# Designing a minibinder for a DUF4185 protein

The target is a DUF4185 domain-containing protein from a candidate division WOR-3 bacterium.

Target sequence: MVVFLFLICGPKIISPQKISKPIVVSSSPQHPSPYVGETLYYDDGSIYSAWAWYYGGRGWGYYFSTGTPNTTILAVGYRIYDTWPVPGLNTFTYRVTDWDGSAPSTTLDEGSITKTTGDWTWYDLPSAITDSDGDFCVFYIQEGNYPNCCGLSEDQAQEDPTPDWWTDGSSYGHGFPRNDFLIRVLIDSP

Starting binder: MTEEEIRERLLDWDEYPDPEEQRNVVRFVLLNARSEEEAEEYIEMFRRGGLFIHFPDSLLEKL

In silico complex, binder last:
């Protein structure tokens, strides 16, 4: 009669957590267009800590679901920590991926960004990406090994988990449930 | 979980961080985990590849 204890506890624990929907703001600081641009994010804008991997090539990102077919991705935004690590590095990699229904999938674009100190680093994609179903991911990828790297800012843990992911560069896994990295995306909302 | 238990779990990762860096990871878990399950999830992420955490001085002054 011990067998049913596993069935009662296991499945319900896996399912109950609510996943946060992204916050949507109708304009971008770096795209002064009266017609276009919604910024999507999960963070609260505060800097609670900064994180870095030992190895470069690893990173964090978010799944975004817009609910809008043919969403155009215009720019990516990151809050890089100003003064850590030391000596540091001035560059990191952005990566935009598709979504296969359960995980980040095909890389749609990636490249190196030079950070902005004292403010958000916004980067206009060289070519806007149109995503057919409006489901995609945006990643920060660390360049260089600690301490010769950037530090990515994150906020204080929130009540609900967010759809965050980590990567070792080639594979993706679920991230951590409640802390949010300061990663944002600018989209065109048709 | 206690500070000692967290530290013992983290001592098994590939590099042995300088004591201040290790202390910051332990501090993060103690301050942010709401349960032992959540603490285990934080610890597992941190062990995955040697994770470093920095707190702003302004935050440390409040602690």
């Amino acid at each position: 009669m011990v067998v049913f204890l596993f069935l009662i506890c296991g499945p319900k624990i896996i399912s109950p957590q609510k996943i946060s929907k992204p916050i949507v703001v109708s304009s971008s600081p770096q795209h002064p267009s009266p017609y276009v641009g919604e910024t999507l994010y999960y963070d609260d804008g505060s800097i609670y800590s900064a994180w870095a991997w030992y190895y470069g090539g690893r990173g964090w990102g978010y799944y975004f679901s817009t609910g809008t077919p043919n969403t155009t991705i215009l720019a990516v935004g990151y809050r890089i920590y100003d003064t850590w690590p030391v000596p540091g590095l001035n560059t990191f990699t952005y990566r935009v991926t598709d979504w296969d229904g359960s995980a980040p999938s095909t890389t749609l674009d990636e490249g190196s960004i030079t950070k902005t100190t004292g403010d958000w680093t916004w980067y206009d994609l060289p070519s806007a990406i149109t995503d057919s179903d409006g489901d995609f991911c945006v990643f920060y990828i660390q360049e260089g090994n600690y301490p010769n790297c950037c530090g990515l800012s994150e906020d204080q843990a929130q009540e609900d988990p967010t759809p965050d992911w980590w990567t070792d560069g080639s594979s993706y896994g679920h991230g951590f449930p409640r802390n949010d990295f300061l990663i944002r995306v600018l989209i065109d909302s048709p | 979980m206690t500070e000692e238990e967290i530290r013992e779990r983290l001592l098994d990762w590939d590099e042995y961080p300088d004591p201040e860096e290790q202390r910051n990871v332990v501090r993060f878990v103690l301050l942010n985990a709401r349960s032992e399950e959540e603490a285990e999830e934080y610890i597992e992420m941190f062990r995955r590849g040697g994770l470093f955490i920095h707190f702003p001085d302004s935050l440390l002054e409040k602690l």

All structures and outcomes here are computed predictions, untested by experiment.

## 1. What does the swap Arg34→His do to the binder?

This loop arginine forms a salt bridge with the target's Glu159 and rests against its like-charged Arg178.

Result: Predicted binding is weaker, so the starting design remains the incumbent, the best so far. Histidine hydrogen-bonds to the target's Arg178, but this apparently cannot make up for the lost bridge.

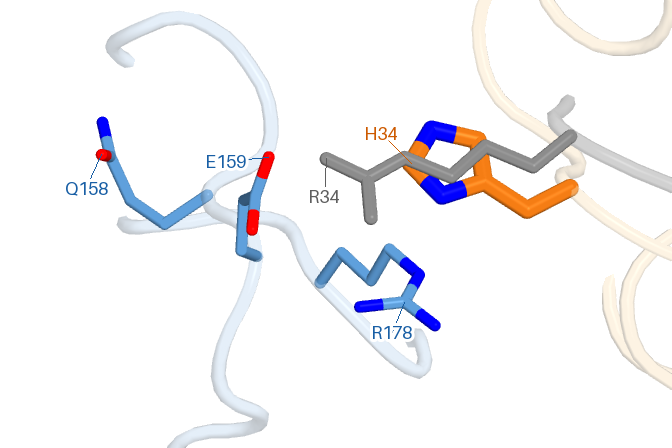
Arg34→His near the target's Glu159 and Arg178, with the old side chain gray, the new one orange and target residues blue. The close-ups each come from a single predicted structure, whose polar contacts are dashed; the text follows the consensus of the predictions, so the two can differ.

## 2. What about Asn32→Ile, Arg48→Tyr, Leu51→Met and His54→Gly?

Asn32 hydrogen-bonds to the target's Tyr48 and Arg48 touches its Trp166. In the binder's strand, Leu51 lies against target tryptophans, while His54 pairs backbones with the target's Ala50 and contacts its Tyr81 and Trp84.

Result: The mutant ranks far lower, with no reliable docked position. Glycine may loosen the strand, though no swap is tested alone.

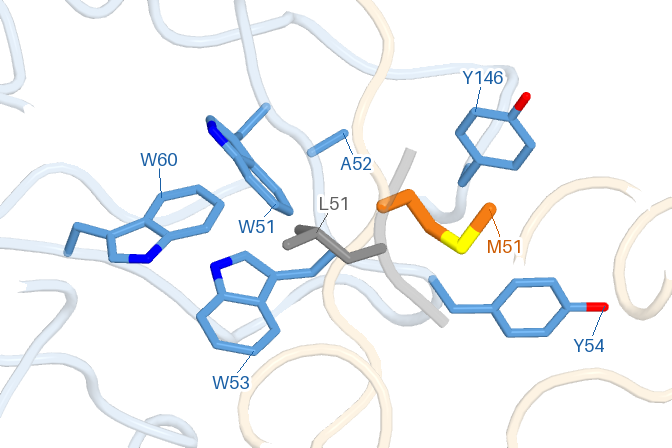
Leu51→Met beside the target's Trp51, Trp53 and Trp60.

## 3. How do Glu15→Pro, Glu21→Leu, Leu51→Gln and Ile53→Val fare?

Glu15 grazes the target's Tyr54, and helical Glu21 hydrogen-bonds to its Tyr146. Leu51 and Ile53 both meet the target's Trp51, with Leu51 also reaching Trp53 and Trp60.

Result: Predicted affinity is higher, and this becomes the incumbent. Pro15 has no lasting contact, while Leu21 and Val53 keep their aromatic partners. Gln51 keeps leucine's packing and adds a hydrogen bond to the target's Trp60, a plausible but unisolated benefit.

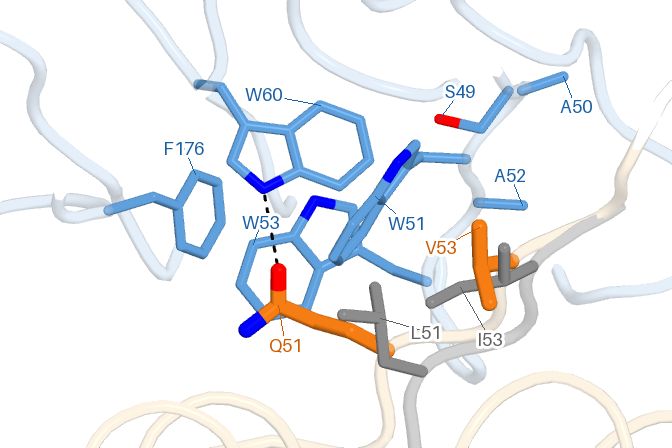
Leu51→Gln and Ile53→Val by the target's Trp51, Trp53 and Trp60.

## 4. What follows from Met45→Ile, Phe46→Tyr, Arg48→Leu and Gly49→Glu?

All lie in the binder's third helix. Met45 and Phe46 press on the target's Trp51, Met45 also on its Phe176. Arg48 touches the target's Trp166, and Gly49's backbone hydrogen-bonds to its Arg58.

Result: The mutant is much less likely to bind, by the model, which cannot place it with confidence. Branching at 45 or added bulk at 49 may disturb the helix's fit.

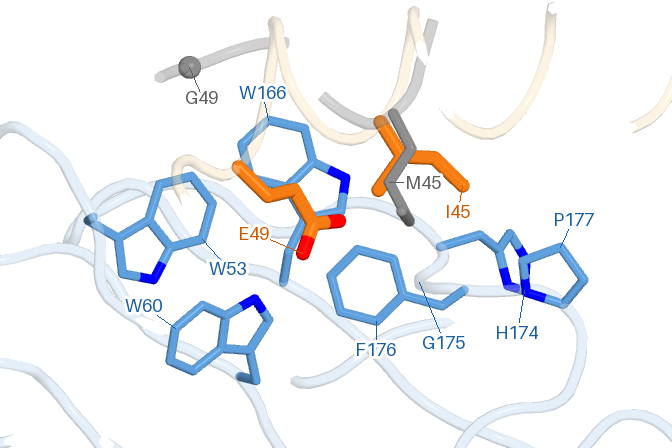
Gly49→Glu and Met45→Ile, overlaid on the incumbent's pose, near the target's Trp53, Trp60 and Phe176.

## 5. What does Glu38→Asp change?

Glu38, in the same helix, forms a salt bridge with the target's Arg178.

Result: The predicted effect is negative. Aspartate keeps the bridge and lies against the arginine, so the contacts do not explain the drop.

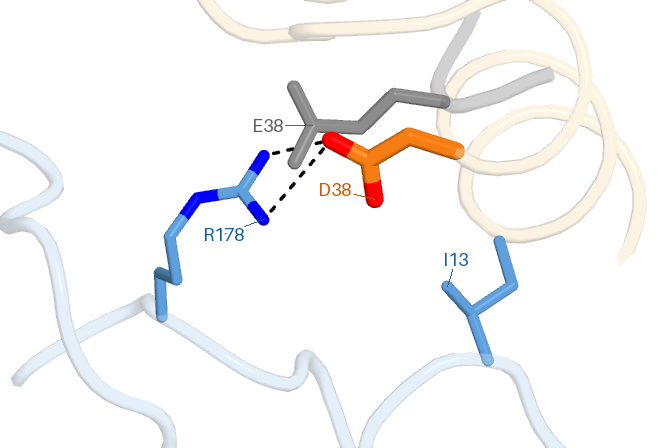
Glu38→Asp beside the target's Arg178.

## 6. What about Arg34→His, Glu38→Leu, Phe46→Trp and Gly50→Ala?

Arg34 and Glu38 bridge to the target's Glu159 and Arg178, respectively. Phe46 meets its Trp51, and loop residue Gly50 pairs backbones with its Tyr54.

Result: Predicted binding is far weaker, and no dependable pose emerges. Removing both charges may contribute, as may crowding at 46 or 50.

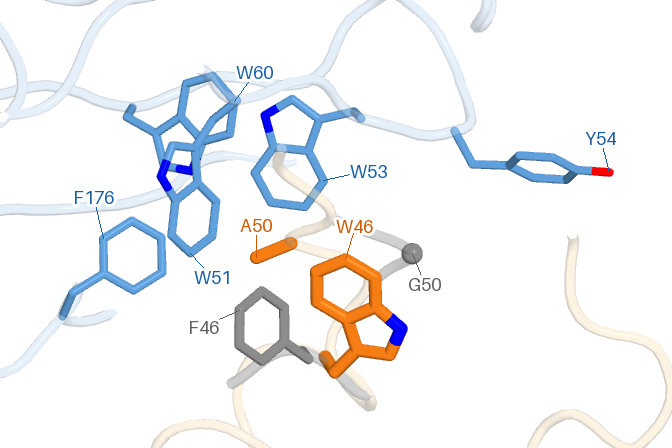
Gly50→Ala and Phe46→Trp, overlaid on the incumbent's pose, near the target's Trp51 and Tyr54.

## 7. How does Phe28→Tyr fare?

From the binder's second helix, Phe28 nestles against the target's Tyr48 and Trp51.

Result: The mutant ranks higher and takes over as incumbent. The ring keeps its packing and gains hydrogen bonds to the target's Glu154 and Asn179. The added hydroxyl probably suits the polar edge of this aromatic patch.

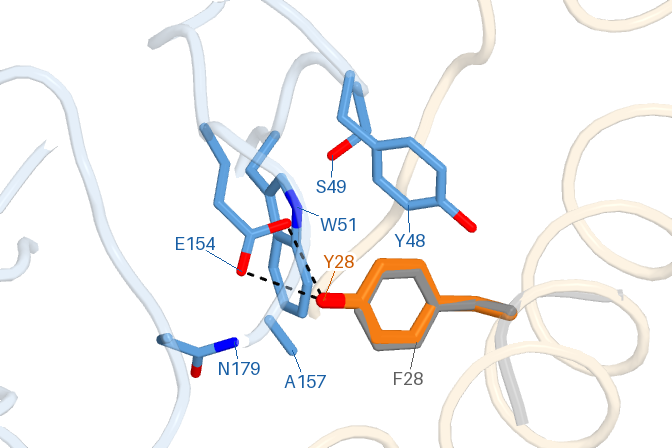
Phe28→Tyr among the target's Tyr48, Trp51, Glu154 and Asn179.

## 8. What do Asn32→Trp, Ala33→Gln, Met45→Leu and Gln51→Ile do?

Asn32 and Gln51 hydrogen-bond to the target's Tyr48 and Trp60, respectively. Ala33 brushes its Arg178, and Met45 spans its Trp51 and Phe176.

Result: Predicted affinity is much lower. Trp32 reaches the target's Gln156 and Ala157, but both hydrogen bonds vanish, Gln33 finds no steady partner and Leu45 leaves the target's Trp51. Extra greasy surface seems a poor substitute for specific contacts.

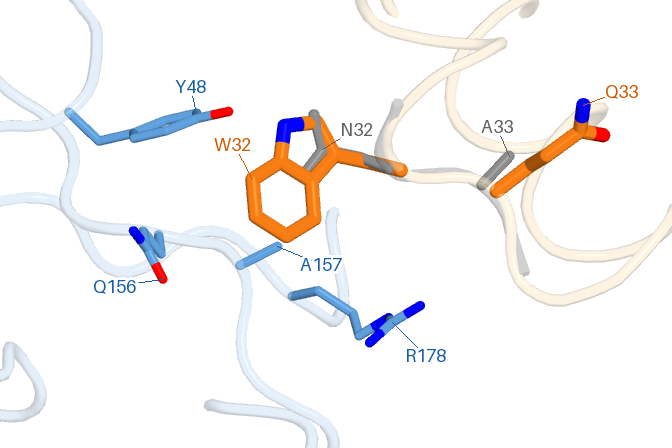
Asn32→Trp and Ala33→Gln near the target's Tyr48, Gln156 and Arg178.

## 9. What about Leu11→Glu, Glu36→Asp, Phe55→Leu and Leu63→Val?

Only Phe55, just past the binder's strand, steadily touches the target, at its Tyr48 and Ser49.

Result: The predicted effect is positive, making this the incumbent. Leu55 retains only the target's Tyr48, and the other new residues stay off the interface. Binder Phe52 gains packing with the target's Ala52, while binder Arg48 and Pro56 lose theirs. These changes offer no clear explanation.

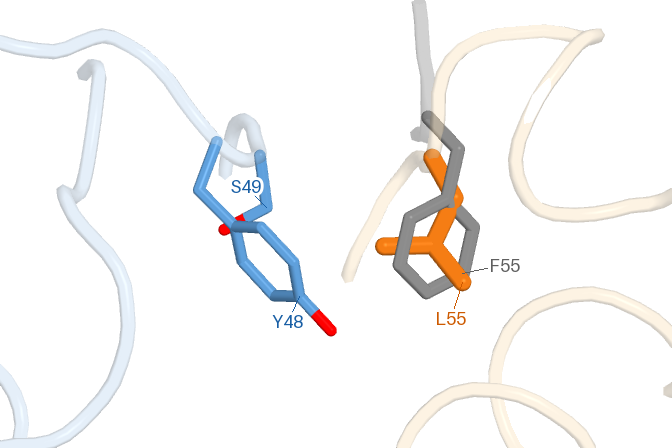
Phe55→Leu beside the target's Tyr48 and Ser49.

## 10. What follows from Asp18→Ile, Asn32→Trp, Gly49→Met and Gln51→Trp?

Asp18, Asn32 and Gln51 hydrogen-bond to the target's Tyr146, Tyr48 and Trp60, respectively. Gly49 skims its Trp53 and Arg58.

Result: By the model, binding is far less likely, and the binder's placement is uncertain. Lost polar contacts and added bulk are both plausible causes.

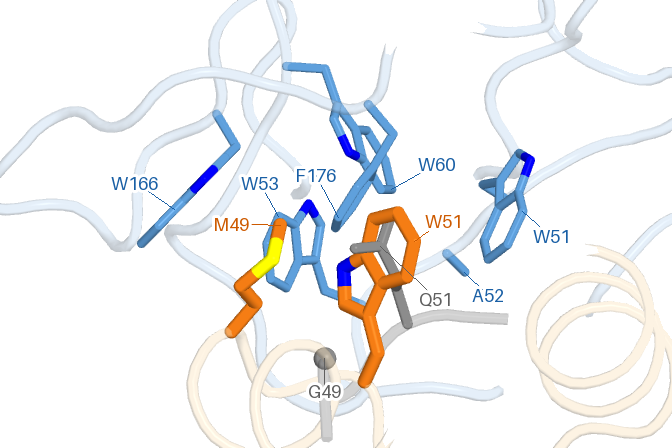
Gln51→Trp and Gly49→Met near the target's Trp51, Trp53 and Trp60.

## 11. What does Phe52→Leu change?

This strand residue pairs backbones with the target's Ala52 and sits among its Trp53, Tyr54, Trp84 and Tyr146.

Result: The mutant ranks lower. Leucine loses the pairing and touches only the target's Trp51. Phenylalanine's flat ring probably fills the aromatic pocket better.

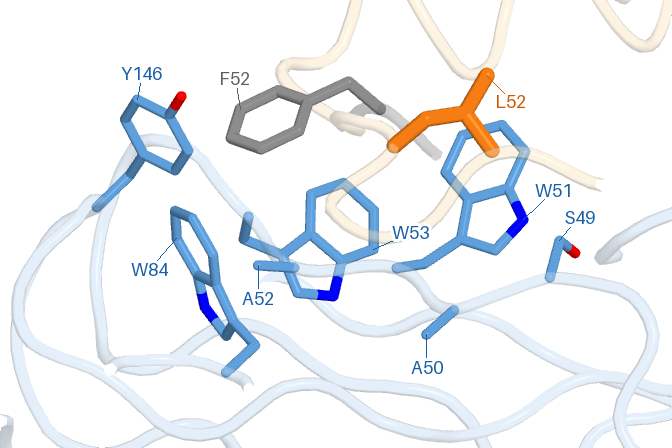
Phe52→Leu near the target's Trp51, Ala52, Trp84 and Tyr146.

## 12. How do Asp18→Ser, Tyr28→Lys, Phe46→Leu and Phe52→Tyr fare?

Asp18 and Tyr28 hydrogen-bond to the target's Tyr146 and Glu154, respectively. Tyr28 and Phe46 meet its Trp51, and Phe52 fills the aromatic pocket.

Result: Predicted binding is much weaker. The binder shifts, Ser18 loses contact, and Tyr52 keeps its backbone pairing but packs only against the target's Tyr54. Leu46 holds its contact and Lys28 bridges to the target's Glu154, which apparently cannot offset the lost ring packing.

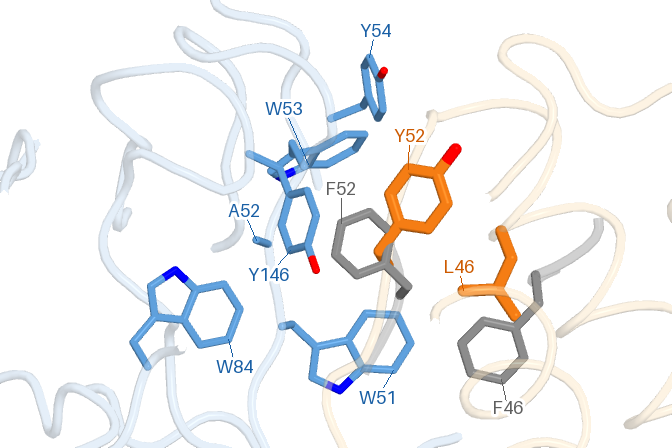
Phe52→Tyr and Phe46→Leu near the target's Trp51, Tyr54 and Trp84.

## 13. What about Asp18→Gln, Leu21→Ile, Phe52→Leu and Leu59→Phe?

Asp18, Leu21 and Phe52 all contact the target's Tyr146, while Leu59 leans on its Tyr48.

Result: Predicted affinity is lower. The pose moves, Gln18 disengages, and Ile21 and Phe59 only graze their partners. Leu52 again leaves the pocket, and since it is unfavorable alone, it probably contributes.

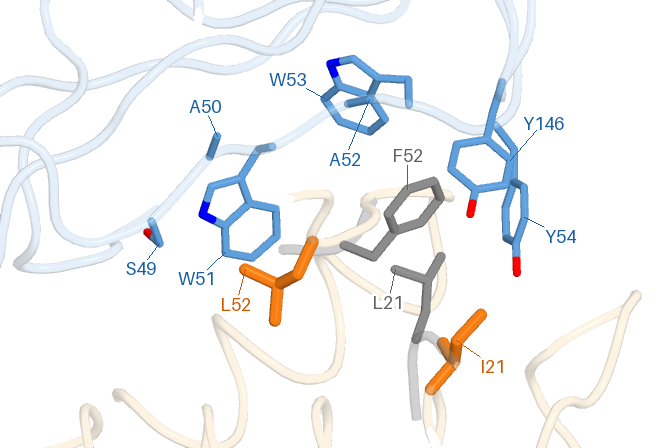
Phe52→Leu and Leu21→Ile near the target's Trp51 and Tyr146.

## 14. What do Tyr16→His, Phe52→Ser, Val53→Gln and His54→Phe do?

Tyr16 brushes the target's Tyr54. In the strand, Phe52 and His54 pair with the target's Ala52 and Ala50, and Val53 touches its Trp51.

Result: The predicted effect is strongly negative. His16 has no steady contact. Gln53 takes over the pairing with the target's Ala50, while Ser52 moves to its Trp51 and Phe54 to its Tyr48. The strand appears to have slipped out of register.

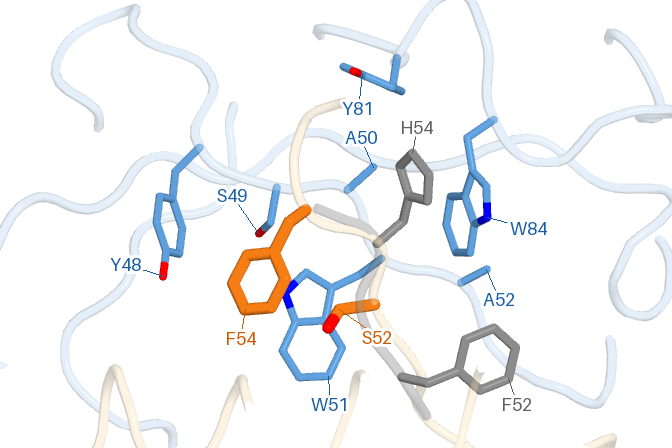
Phe52→Ser and His54→Phe near the target's Tyr48, Ala50 and Trp51.

## 15. What does Glu3→Arg change?

Glu3, in the binder's first helix, has no steady target contact.

Result: The mutant ranks lower, although arginine also stays clear. Binder Leu55 loses the target's Tyr48 and binder Gly49 gains a backbone bond to its Arg58, but the cause is unclear.

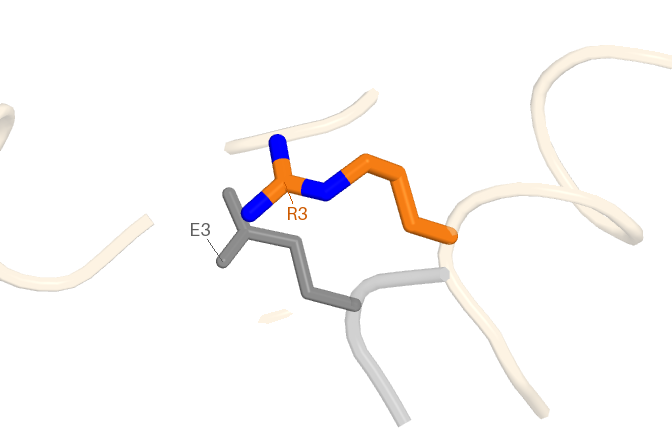
Glu3→Arg, with no target residue close enough to draw.

## 16. How do Tyr16→Trp, Pro17→Ile, Gln51→Trp and Phe52→Val fare?

Tyr16 grazes the target's Tyr54, and Pro17 rests on both that ring and its Tyr146. Gln51 hydrogen-bonds to the target's Trp60, and Phe52 occupies the pocket.

Result: Predicted binding is far weaker. Trp16 and Ile17 make no lasting contact, and Val52 loses the target's Trp53 and Tyr54. Trp51 of the binder reaches the target's Trp166 and Phe176 but forfeits the hydrogen bond. The combined losses likely outweigh its wider reach.

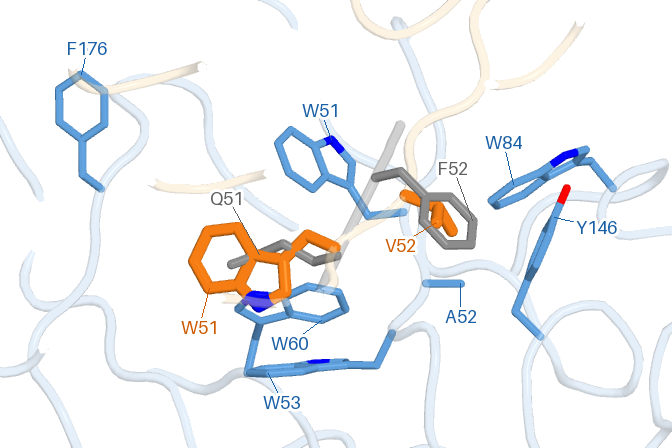
Phe52→Val and Gln51→Trp among the target's Trp53, Trp60, Trp84 and Phe176.

## What does this target want from a binder?

The best design carries the swaps of mutants 3, 7 and 9. It ranks far higher than the start, with a confidently predicted interface.

Final binder: MTEEEIRERLEDWDPYPDPELQRNVVRYVLLNARSDEEAEEYIEMFRRGGQFVHLPDSLLEKV

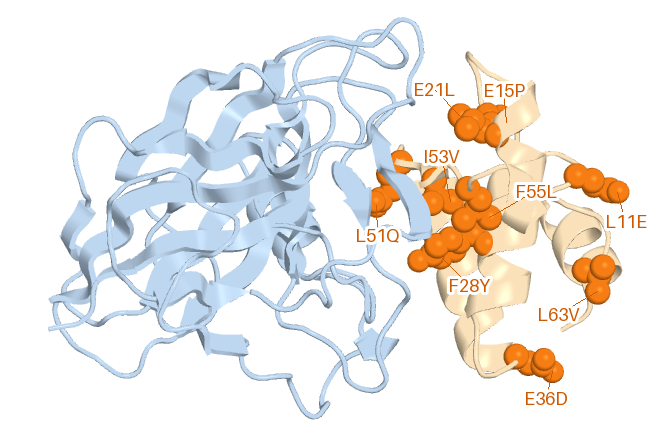
The final complex, with the target pale blue, the binder pale orange and changed side chains as orange spheres.

The predictions favor backbone pairing between binder residues 50, 52 and 54 and the target's Tyr54, Ala52 and Ala50. Phe52 fills the aromatic pocket, flanked by Gln51 and His54, which hydrogen-bond to the target's Trp60 and Trp84.

They also favor rings with polar partners: binder Tyr28 packs on the target's Tyr48 and Trp51 while bonding to its Glu154, and binder Asp18 and Asn32 bond to target tyrosines. Nonpolar Met45 and Phe46 cover the target's Trp51, as Pro17 and Leu21 cover its Tyr146. Beside the target's Arg178, the model prefers binder Arg34 to histidine and Glu38 to aspartate.

The predictions argue against replacing Phe52, trading hydrogen bonds for hydrophobic bulk, or enlarging Gly49 and Gly50, though the last two cautions rest only on combined swaps.